Designing a helical minibinder against a bacterial DUF3870 protein

A tyrosine on a β-strand, sitting among several helical side chains of the binder, was the most distinctive residue of this site. It belonged to the target, a bacterial DUF3870 domain-containing protein, shown here as what may be a single domain. The binder was a 76-residue miniprotein.

Target sequence: MKEIKTVYFISYAKLPNNTSAGALLDYIGLGLYIDYQSGMIEDVAITLLTDEAKLYLKDLMVGFNLHERPLDELVQRIEFHYHGMSQKAIIVVLKAVYERYCHWKKENPTI

Starting binder sequence: GMSEEEIQQLYDDLAERTKARVKSDPGFTQRDAFAEMPALTLSLLASANEKEAEAIFKAMNDFQDKMNLFFIKYYN

The predicted pose of the binder on its target:
């Protein structure tokens, strides 16, 4: 019998506008698949980046344990290793997803 | 543009279709279910003003909460 221990949260942040006239709003999405029992990030979904950037950021985040380590350690890892134009947006969205996860966990203590 | 109620209805419809798909298709995974929501969100954001974007994110968050609870209850 299969047991599901994974939850998913995605948030979006606005990127700096790269088109100067009549620009559409650009958003980057960062989603985390989280094992809610252990706190491990199992997978990361990212929108709008190249496949190489997605894989690089995924490699930085997958395996990080949100229950055992402060989020600032993951933030600092991204700040040190990922210097793309989207860095600040990724950090904003990561913090937003983390807050959503923490709130959900607090509201669902018996799961 | 779309009203907050119309936006919410799109996500509610997606949730119902997704739950039905999970129940009827044993090959349809949790990851498949969550993969459709970003496509809807990005398509709506392509023409959204700031107020519409806020409504989209609110509805998207509600969808995520509902689907996370659905999966936990359905499979456990």
């Amino acid at each position: 019998m299969k047991e599901i221990k994974t939850v998913y949260f995605i948030s979006y942040a606005k990127l700096p506008n790269n088109t100067s006239a009549g620009a559409l709003l650009d958003y980057i999405g960062l989603g985390l698949y989280i094992d809610y029992q252990s706190g491990m990030i199992e997978d990361v979904a990212i929108t709008l980046l190249t496949d190489e950037a997605k894989l690089y950021l995924k490699d930085l985040m997958v395996g990080f344990n949100l229950h055992e380590r402060p989020l600032d350690e993951l933030v600092q890892r991204i700040e040190f290793h990922y210097h793309g134009m989207s860095q600040k947006a990724i950090i904003v969205v990561l913090k937003a997803v983390y807050e959503r996860y923490c709130h959900w966990k607090k509201e669902n203590p018996t799961i | 543009g779309m009203s907050e109620e119309e936006i919410q209805q799109l996500y509610d419809d997606l949730a119902e279709r997704t739950k039905a798909r999970v129940k009827s298709d044993p090959g349809f995974t949790q990851r498949d279910a969550f993969a459709e929501m970003p496509a809807l969100t990005l398509s709506l954001l392509a023409s959204a003003n700031e107020k519409e974007a806020e409504a989209i994110f609110k509805a998207m968050n509600d969808f995520q909460d509902k689907m996370n609870l659905f999966f936990i209850k359905y499979y456990n």

Every structure and outcome described here was computed, and nothing was measured.

The tyrosine was the target's Tyr12, on the same strand as Tyr8 and Ile10. The binder met this strand with its second and third helices, and the third also reached the target's helical residues Arg100 and Trp104. Each variant was built on the working design, meaning the best one so far, and compared with it.

1. With tyrosine in place of Ile72, in the binder's third helix, the variant ranked lower. Isoleucine had nestled against the target's Tyr36, Trp104 and Ile111, whereas tyrosine no longer reached Trp104. The binder's Asn76 also let go of the target, although the second helix picked up contacts. A compact, branched side chain probably suited this hydrophobic cluster better than a long, flat ring. Ile72 stayed.

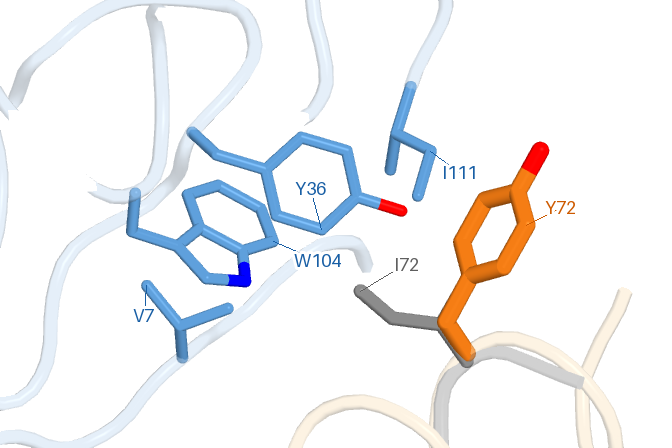
Tyrosine in place of binder Ile72 near target Val7, Tyr36, Trp104 and Ile111, with the old side chain gray, the new one orange and target residues blue. Here and below, any dashes link polar atoms that lie close in one sampled model; only those that persist from model to model count as bonds in the text.

2. Glycine in place of Leu45, in the second helix, gave a poorer predicted binder. Leucine had rested against the target's Tyr27, while glycine only grazed Ala23 and Leu24. Along the same helix, the binder's Met37 lost the target's Ile10, and its Thr41 and Leu42 lost Tyr12. Glycine offers no side chain to bury and tends to loosen helices, and either effect could have contributed. The mutation was dropped.

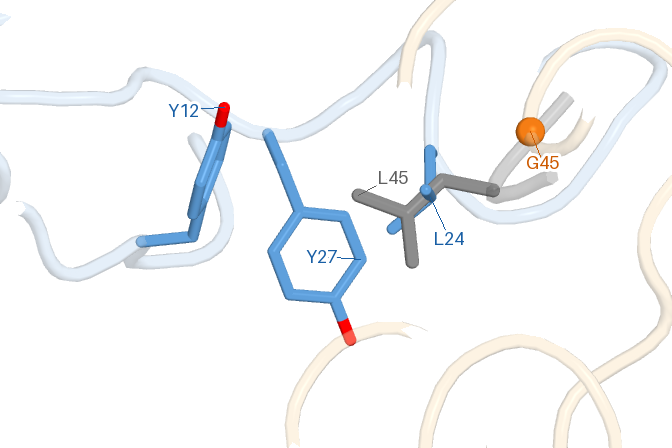
Glycine in place of binder Leu45, with target Tyr12, Leu24 and Tyr27.

3. Glutamate in place of Leu42, also in the second helix, was predicted to bind more tightly. Leucine had touched the target's Tyr12 and Thr47. Glutamate gave up Thr47 in this model but stayed against Tyr12 and added a hydrogen bond to it. The binder's Pro38 and Leu45 also came into contact with the target's Ile10 and Tyr12, respectively. A tyrosine offers both a ring and a hydroxyl, and glutamate plausibly served both, with its carbon stem and its carboxylate. This became the working design.

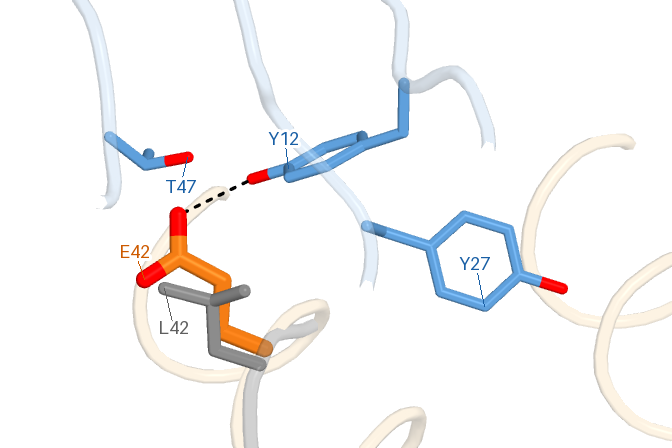
Glutamate in place of binder Leu42, with target Tyr12, Tyr27 and Thr47.

4. With leucine in place of Asn61, in the third helix, the modelled interaction got weaker. Both residues lay against the target's Arg100 and made a backbone hydrogen bond with it, but only asparagine could bond through its side chain. Leaving the charged end of the arginine beside a hydrocarbon was the likely cost. Asn61 was retained.

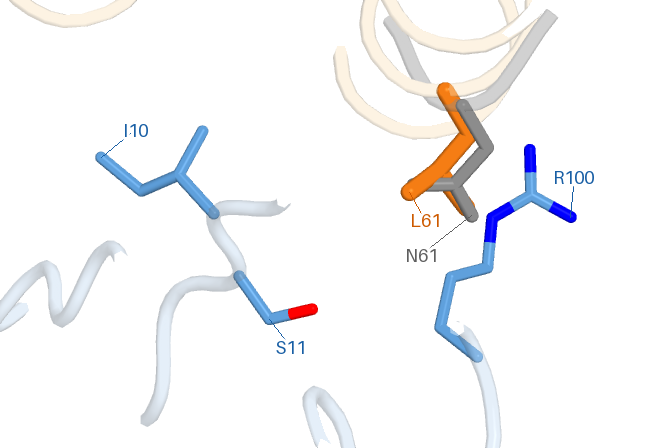
Leucine in place of binder Asn61, with target Ile10, Ser11 and Arg100.

5. Aspartate in place of Asn49 left the ranking about the same. The position lay in a binder loop, and neither residue made lasting contact with the target, so the new charge had no evident partner. The working design did not change.

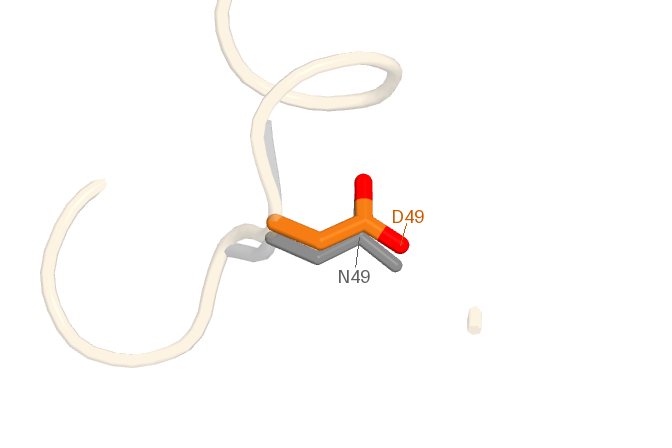
Aspartate in place of binder Asn49, with no target residue near enough to be drawn.

6. Methionine in place of Leu45 made the variant less likely to bind, by the model. In the working design, leucine spanned the target's Tyr12 and Tyr27, but methionine held only Tyr27. The binder's Glu42 also lost its hold on Tyr12, hydrogen bond included, and Pro38 left the target's Ile10. Being hydrophobic was apparently not enough, and the flexible, unbranched chain may have seated the helix less well. Leucine remained.

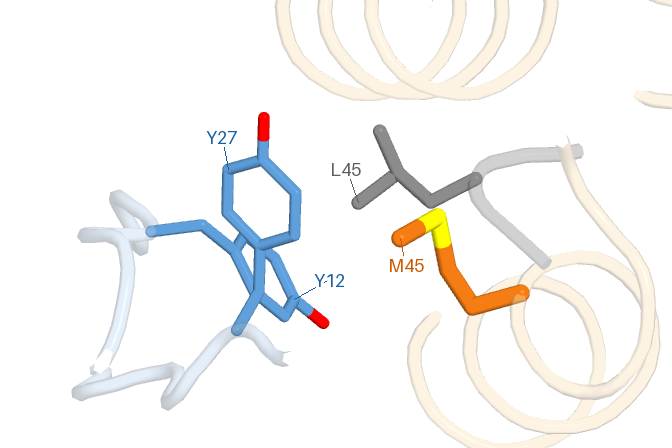
Methionine in place of binder Leu45, with target Tyr12 and Tyr27.

7. Lysine in place of Ala15, together with isoleucine in place of Leu45, gave a better predicted binder. Position 15, in the first helix, stayed clear of the target before and after. Isoleucine touched the target's Tyr12 and Tyr27 just as leucine had, while the binder's Gln30 lost some contact with the target's Thr6. These contacts did not explain the gain, and neither mutation could be credited alone. Both were carried forward.

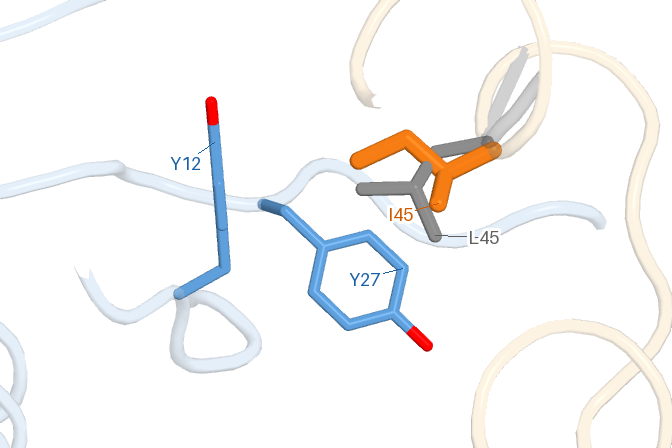
Isoleucine in place of binder Leu45, with target Tyr12 and Tyr27.

8. With glutamine in place of Glu42 and tyrosine in place of Met60, the variant ranked far lower. Glutamine touched the target's Tyr12 and Thr47 but lacked the hydrogen bond to Tyr12. In the third helix, the new tyrosine met the target's Ile10 and Tyr12, as methionine had. A neutral amide is a weaker acceptor than a carboxylate, and a rigid ring adapts less readily than methionine, so either mutation or both could have been responsible. Neither was kept.

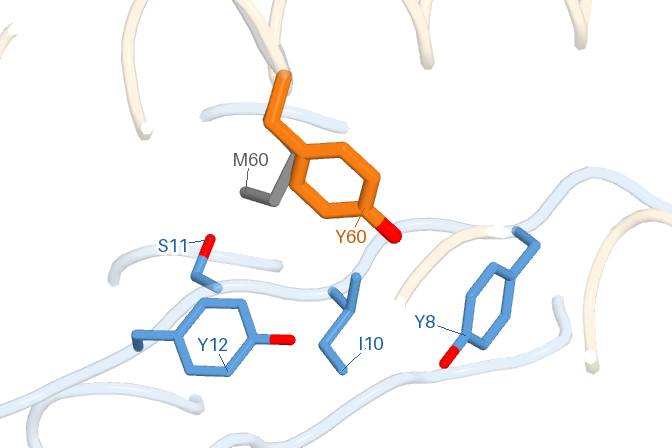
Tyrosine in place of binder Met60, with target Tyr8, Ile10, Ser11 and Tyr12.

9. Aspartate in place of Asn61 was predicted to bind about as tightly. It kept the close contact and backbone hydrogen bond with the target's Arg100, and exchanged the side-chain hydrogen bond for a salt bridge. Read alongside the leucine variant, this suggested that Arg100 favored a polar partner here, with no extra reward for charge. The working design kept asparagine.

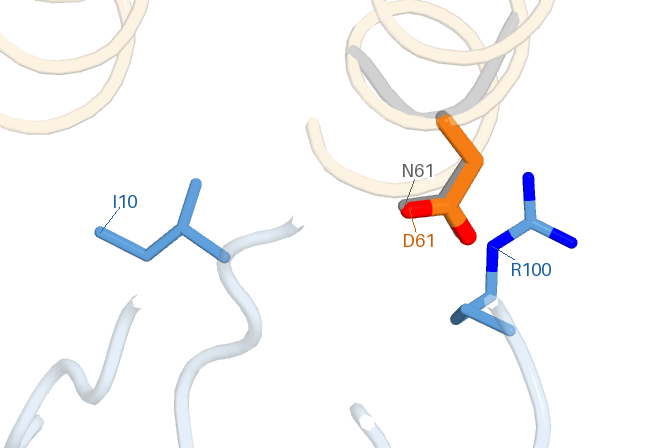
Aspartate in place of binder Asn61, with target Ile10 and Arg100.

10. With leucine in place of Phe71, in the third helix, the modelled interaction got stronger. Phenylalanine had made no persistent contact with the target, and leucine only brushed its Ile4. The binder's Gln30 settled back against the target's Thr6. Such small changes hardly accounted for the result, though the smaller side chain may have let the binder's helices sit together more comfortably. Leu71 joined the working design.

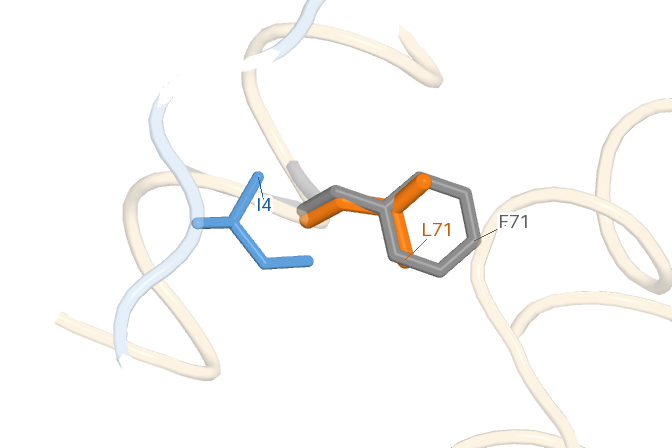
Leucine in place of binder Phe71, with target Ile4.

11. Phenylalanine in place of Asn68 and tryptophan in place of Tyr75, both in the third helix, gave a much poorer predicted binder. Asparagine had touched the target's Val7 and Trp104 and hydrogen-bonded to the backbone of Tyr8, whereas phenylalanine kept only Val7. Tryptophan retained the contact with the target's Ile4 and added Lys2. New polar contacts formed with the target's Lys2 and Lys14, but the binder's Asp65 left Trp104 and its Gln64 lay less closely against Ile10. Losing the bond to the strand was a plausible cause, although the mutations were not tested separately. Both were discarded.

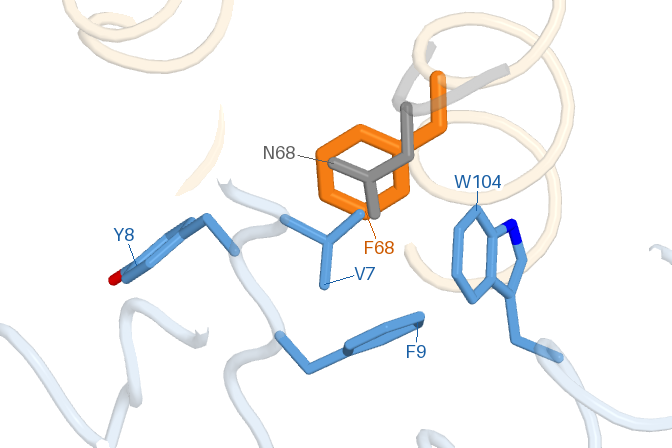
Phenylalanine in place of binder Asn68, with target Val7, Tyr8, Phe9 and Trp104.

12. Histidine in place of Gln64, in the third helix, was predicted to bind more weakly. Glutamine had lain along the target's Phe9 and Ile10 and hydrogen-bonded to the Ile10 backbone. Histidine touched both, and Tyr8 as well, but the bond was gone. An amide can pair with exposed backbone groups much as a neighboring strand would, and the added surface contact apparently could not replace that. Gln64 stayed.

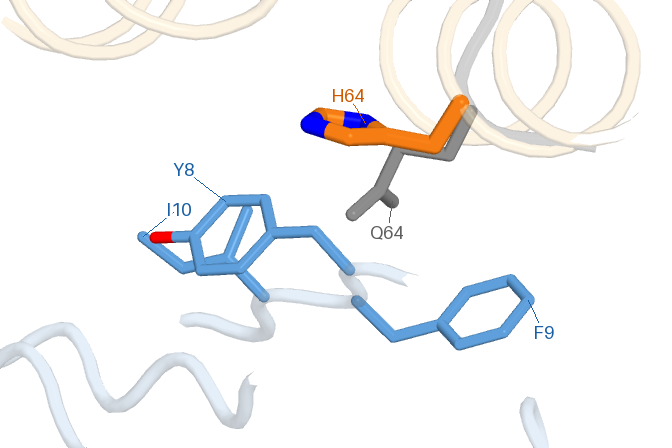
Histidine in place of binder Gln64, with target Tyr8, Phe9 and Ile10.

13. Alanine in place of Asn76, the binder's C-terminal residue, ranked about level with the working design. Asparagine had touched the target's Glu3 and hydrogen-bonded to the backbone of Ile4. Alanine did neither, while the binder's Leu69 gained contact with the target's Asn108. A bond between two chain ends, which are often mobile, may have been worth little. The mutation was not adopted.

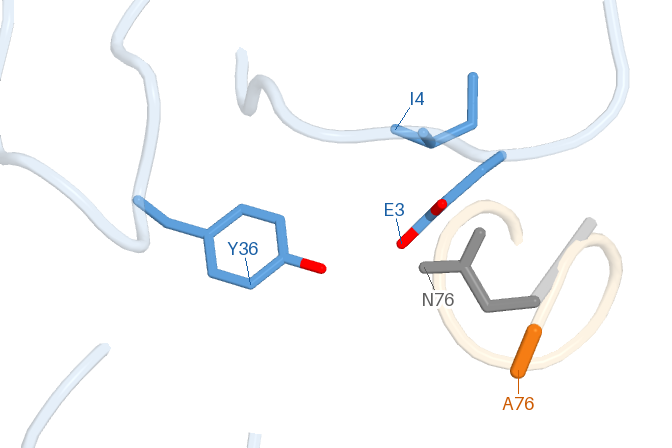
Alanine in place of binder Asn76, with target Glu3, Ile4 and Tyr36.

14. With phenylalanine in place of Gln64 and lysine in place of Asn68, the variant was far less likely to bind, by the model. No reliable arrangement of the complex emerged, so the new contacts could not be read. The original amides had bonded to the target's backbone at Ile10 and Tyr8, and removing them together may have left the third helix without its anchorage on the strand. Both amides were retained.

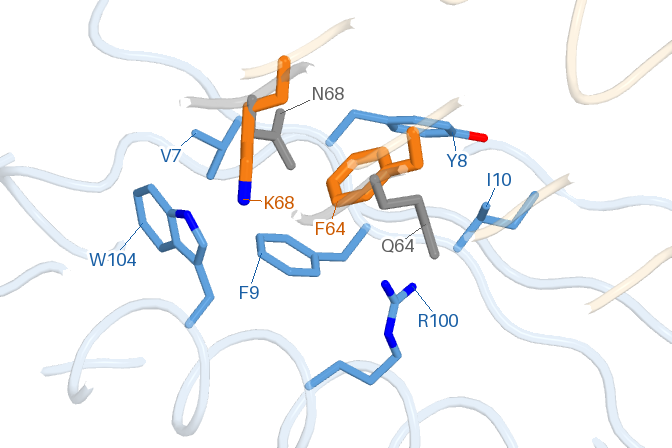
Phenylalanine and lysine in place of binder Gln64 and Asn68, with target Val7, Tyr8, Phe9, Ile10, Arg100 and Trp104.

15. Tryptophan in place of Phe57, in the third helix, left the modelled interaction essentially unchanged. Either ring lay against the target's Tyr12 and Tyr27, although with tryptophan the binder's Met37 lost touch with the target's Ile10. The spot seemed to accept a larger aromatic without profiting from it. Phenylalanine stayed.

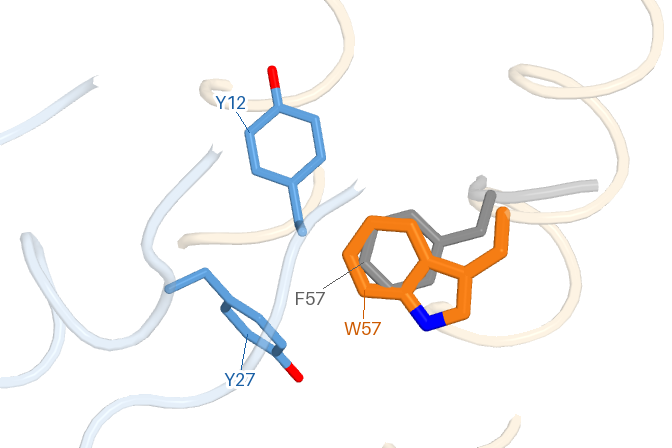
Tryptophan in place of binder Phe57, with target Tyr12 and Tyr27.

16. Lysine in place of Arg31, in the second helix, gave a comparable predicted binder. Like arginine, it leaned on the target's Tyr33 and formed a salt bridge with Asp43, though it lay less snugly against the aspartate. Either long, positive side chain appeared to serve. Arg31 was kept.

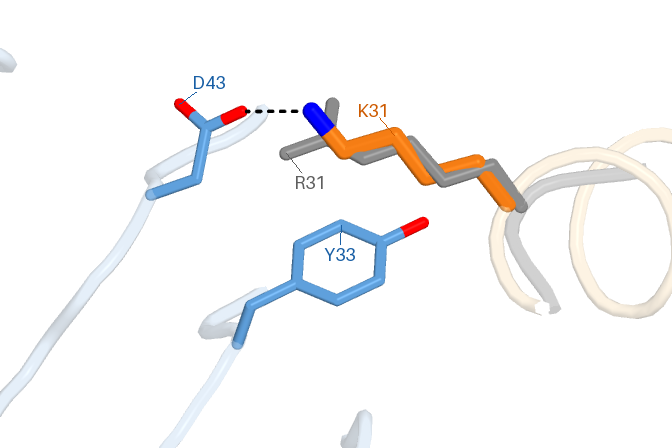
Lysine in place of binder Arg31, with target Tyr33 and Asp43.

The best design overall was variant 10, which carried Lys15, Glu42, Ile45 and Leu71. It ranked far higher than the starting binder, and its interface was predicted with confidence.

Final binder sequence: GMSEEEIQQLYDDLKERTKARVKSDPGFTQRDAFAEMPALTESLIASANEKEAEAIFKAMNDFQDKMNLFLIKYYN

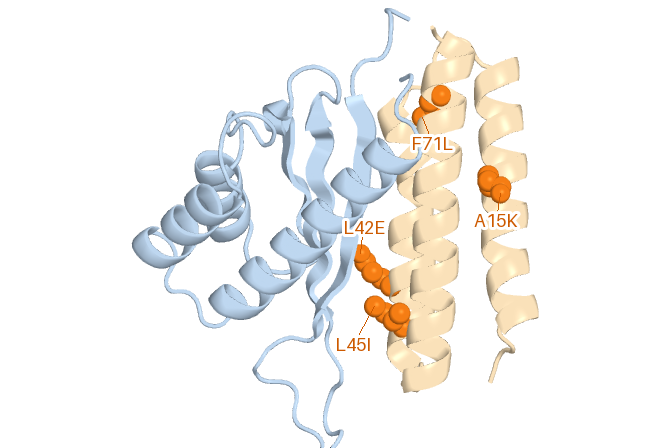
The whole final complex, with the target pale blue, the binder pale orange and the side chains that differ from the start as orange spheres.

The predictions favored a binder that engaged both the backbone and the side chains of the target's strand. Amides at binder positions 64 and 68 bonded to the backbone of Ile10 and Tyr8, and every variant that replaced either ranked lower. Around the target's Tyr12 and Tyr27, the favored set was glutamate at binder position 42, a branched hydrophobic residue at 45, an aromatic at 57 and methionine at 60, though the last was never varied alone. The target's Arg100 was best met by asparagine or aspartate at 61, its Asp43 by a positive residue at 31, and the cluster around its Trp104 by isoleucine at 72. At the margin of the interface, leucine was preferred to phenylalanine at 71, while positions 49 and 76 tolerated the changes tried. The predictions argued against glycine or methionine at 45, leucine at 61, tyrosine at 72, and trading the strand-binding amides for bulkier side chains.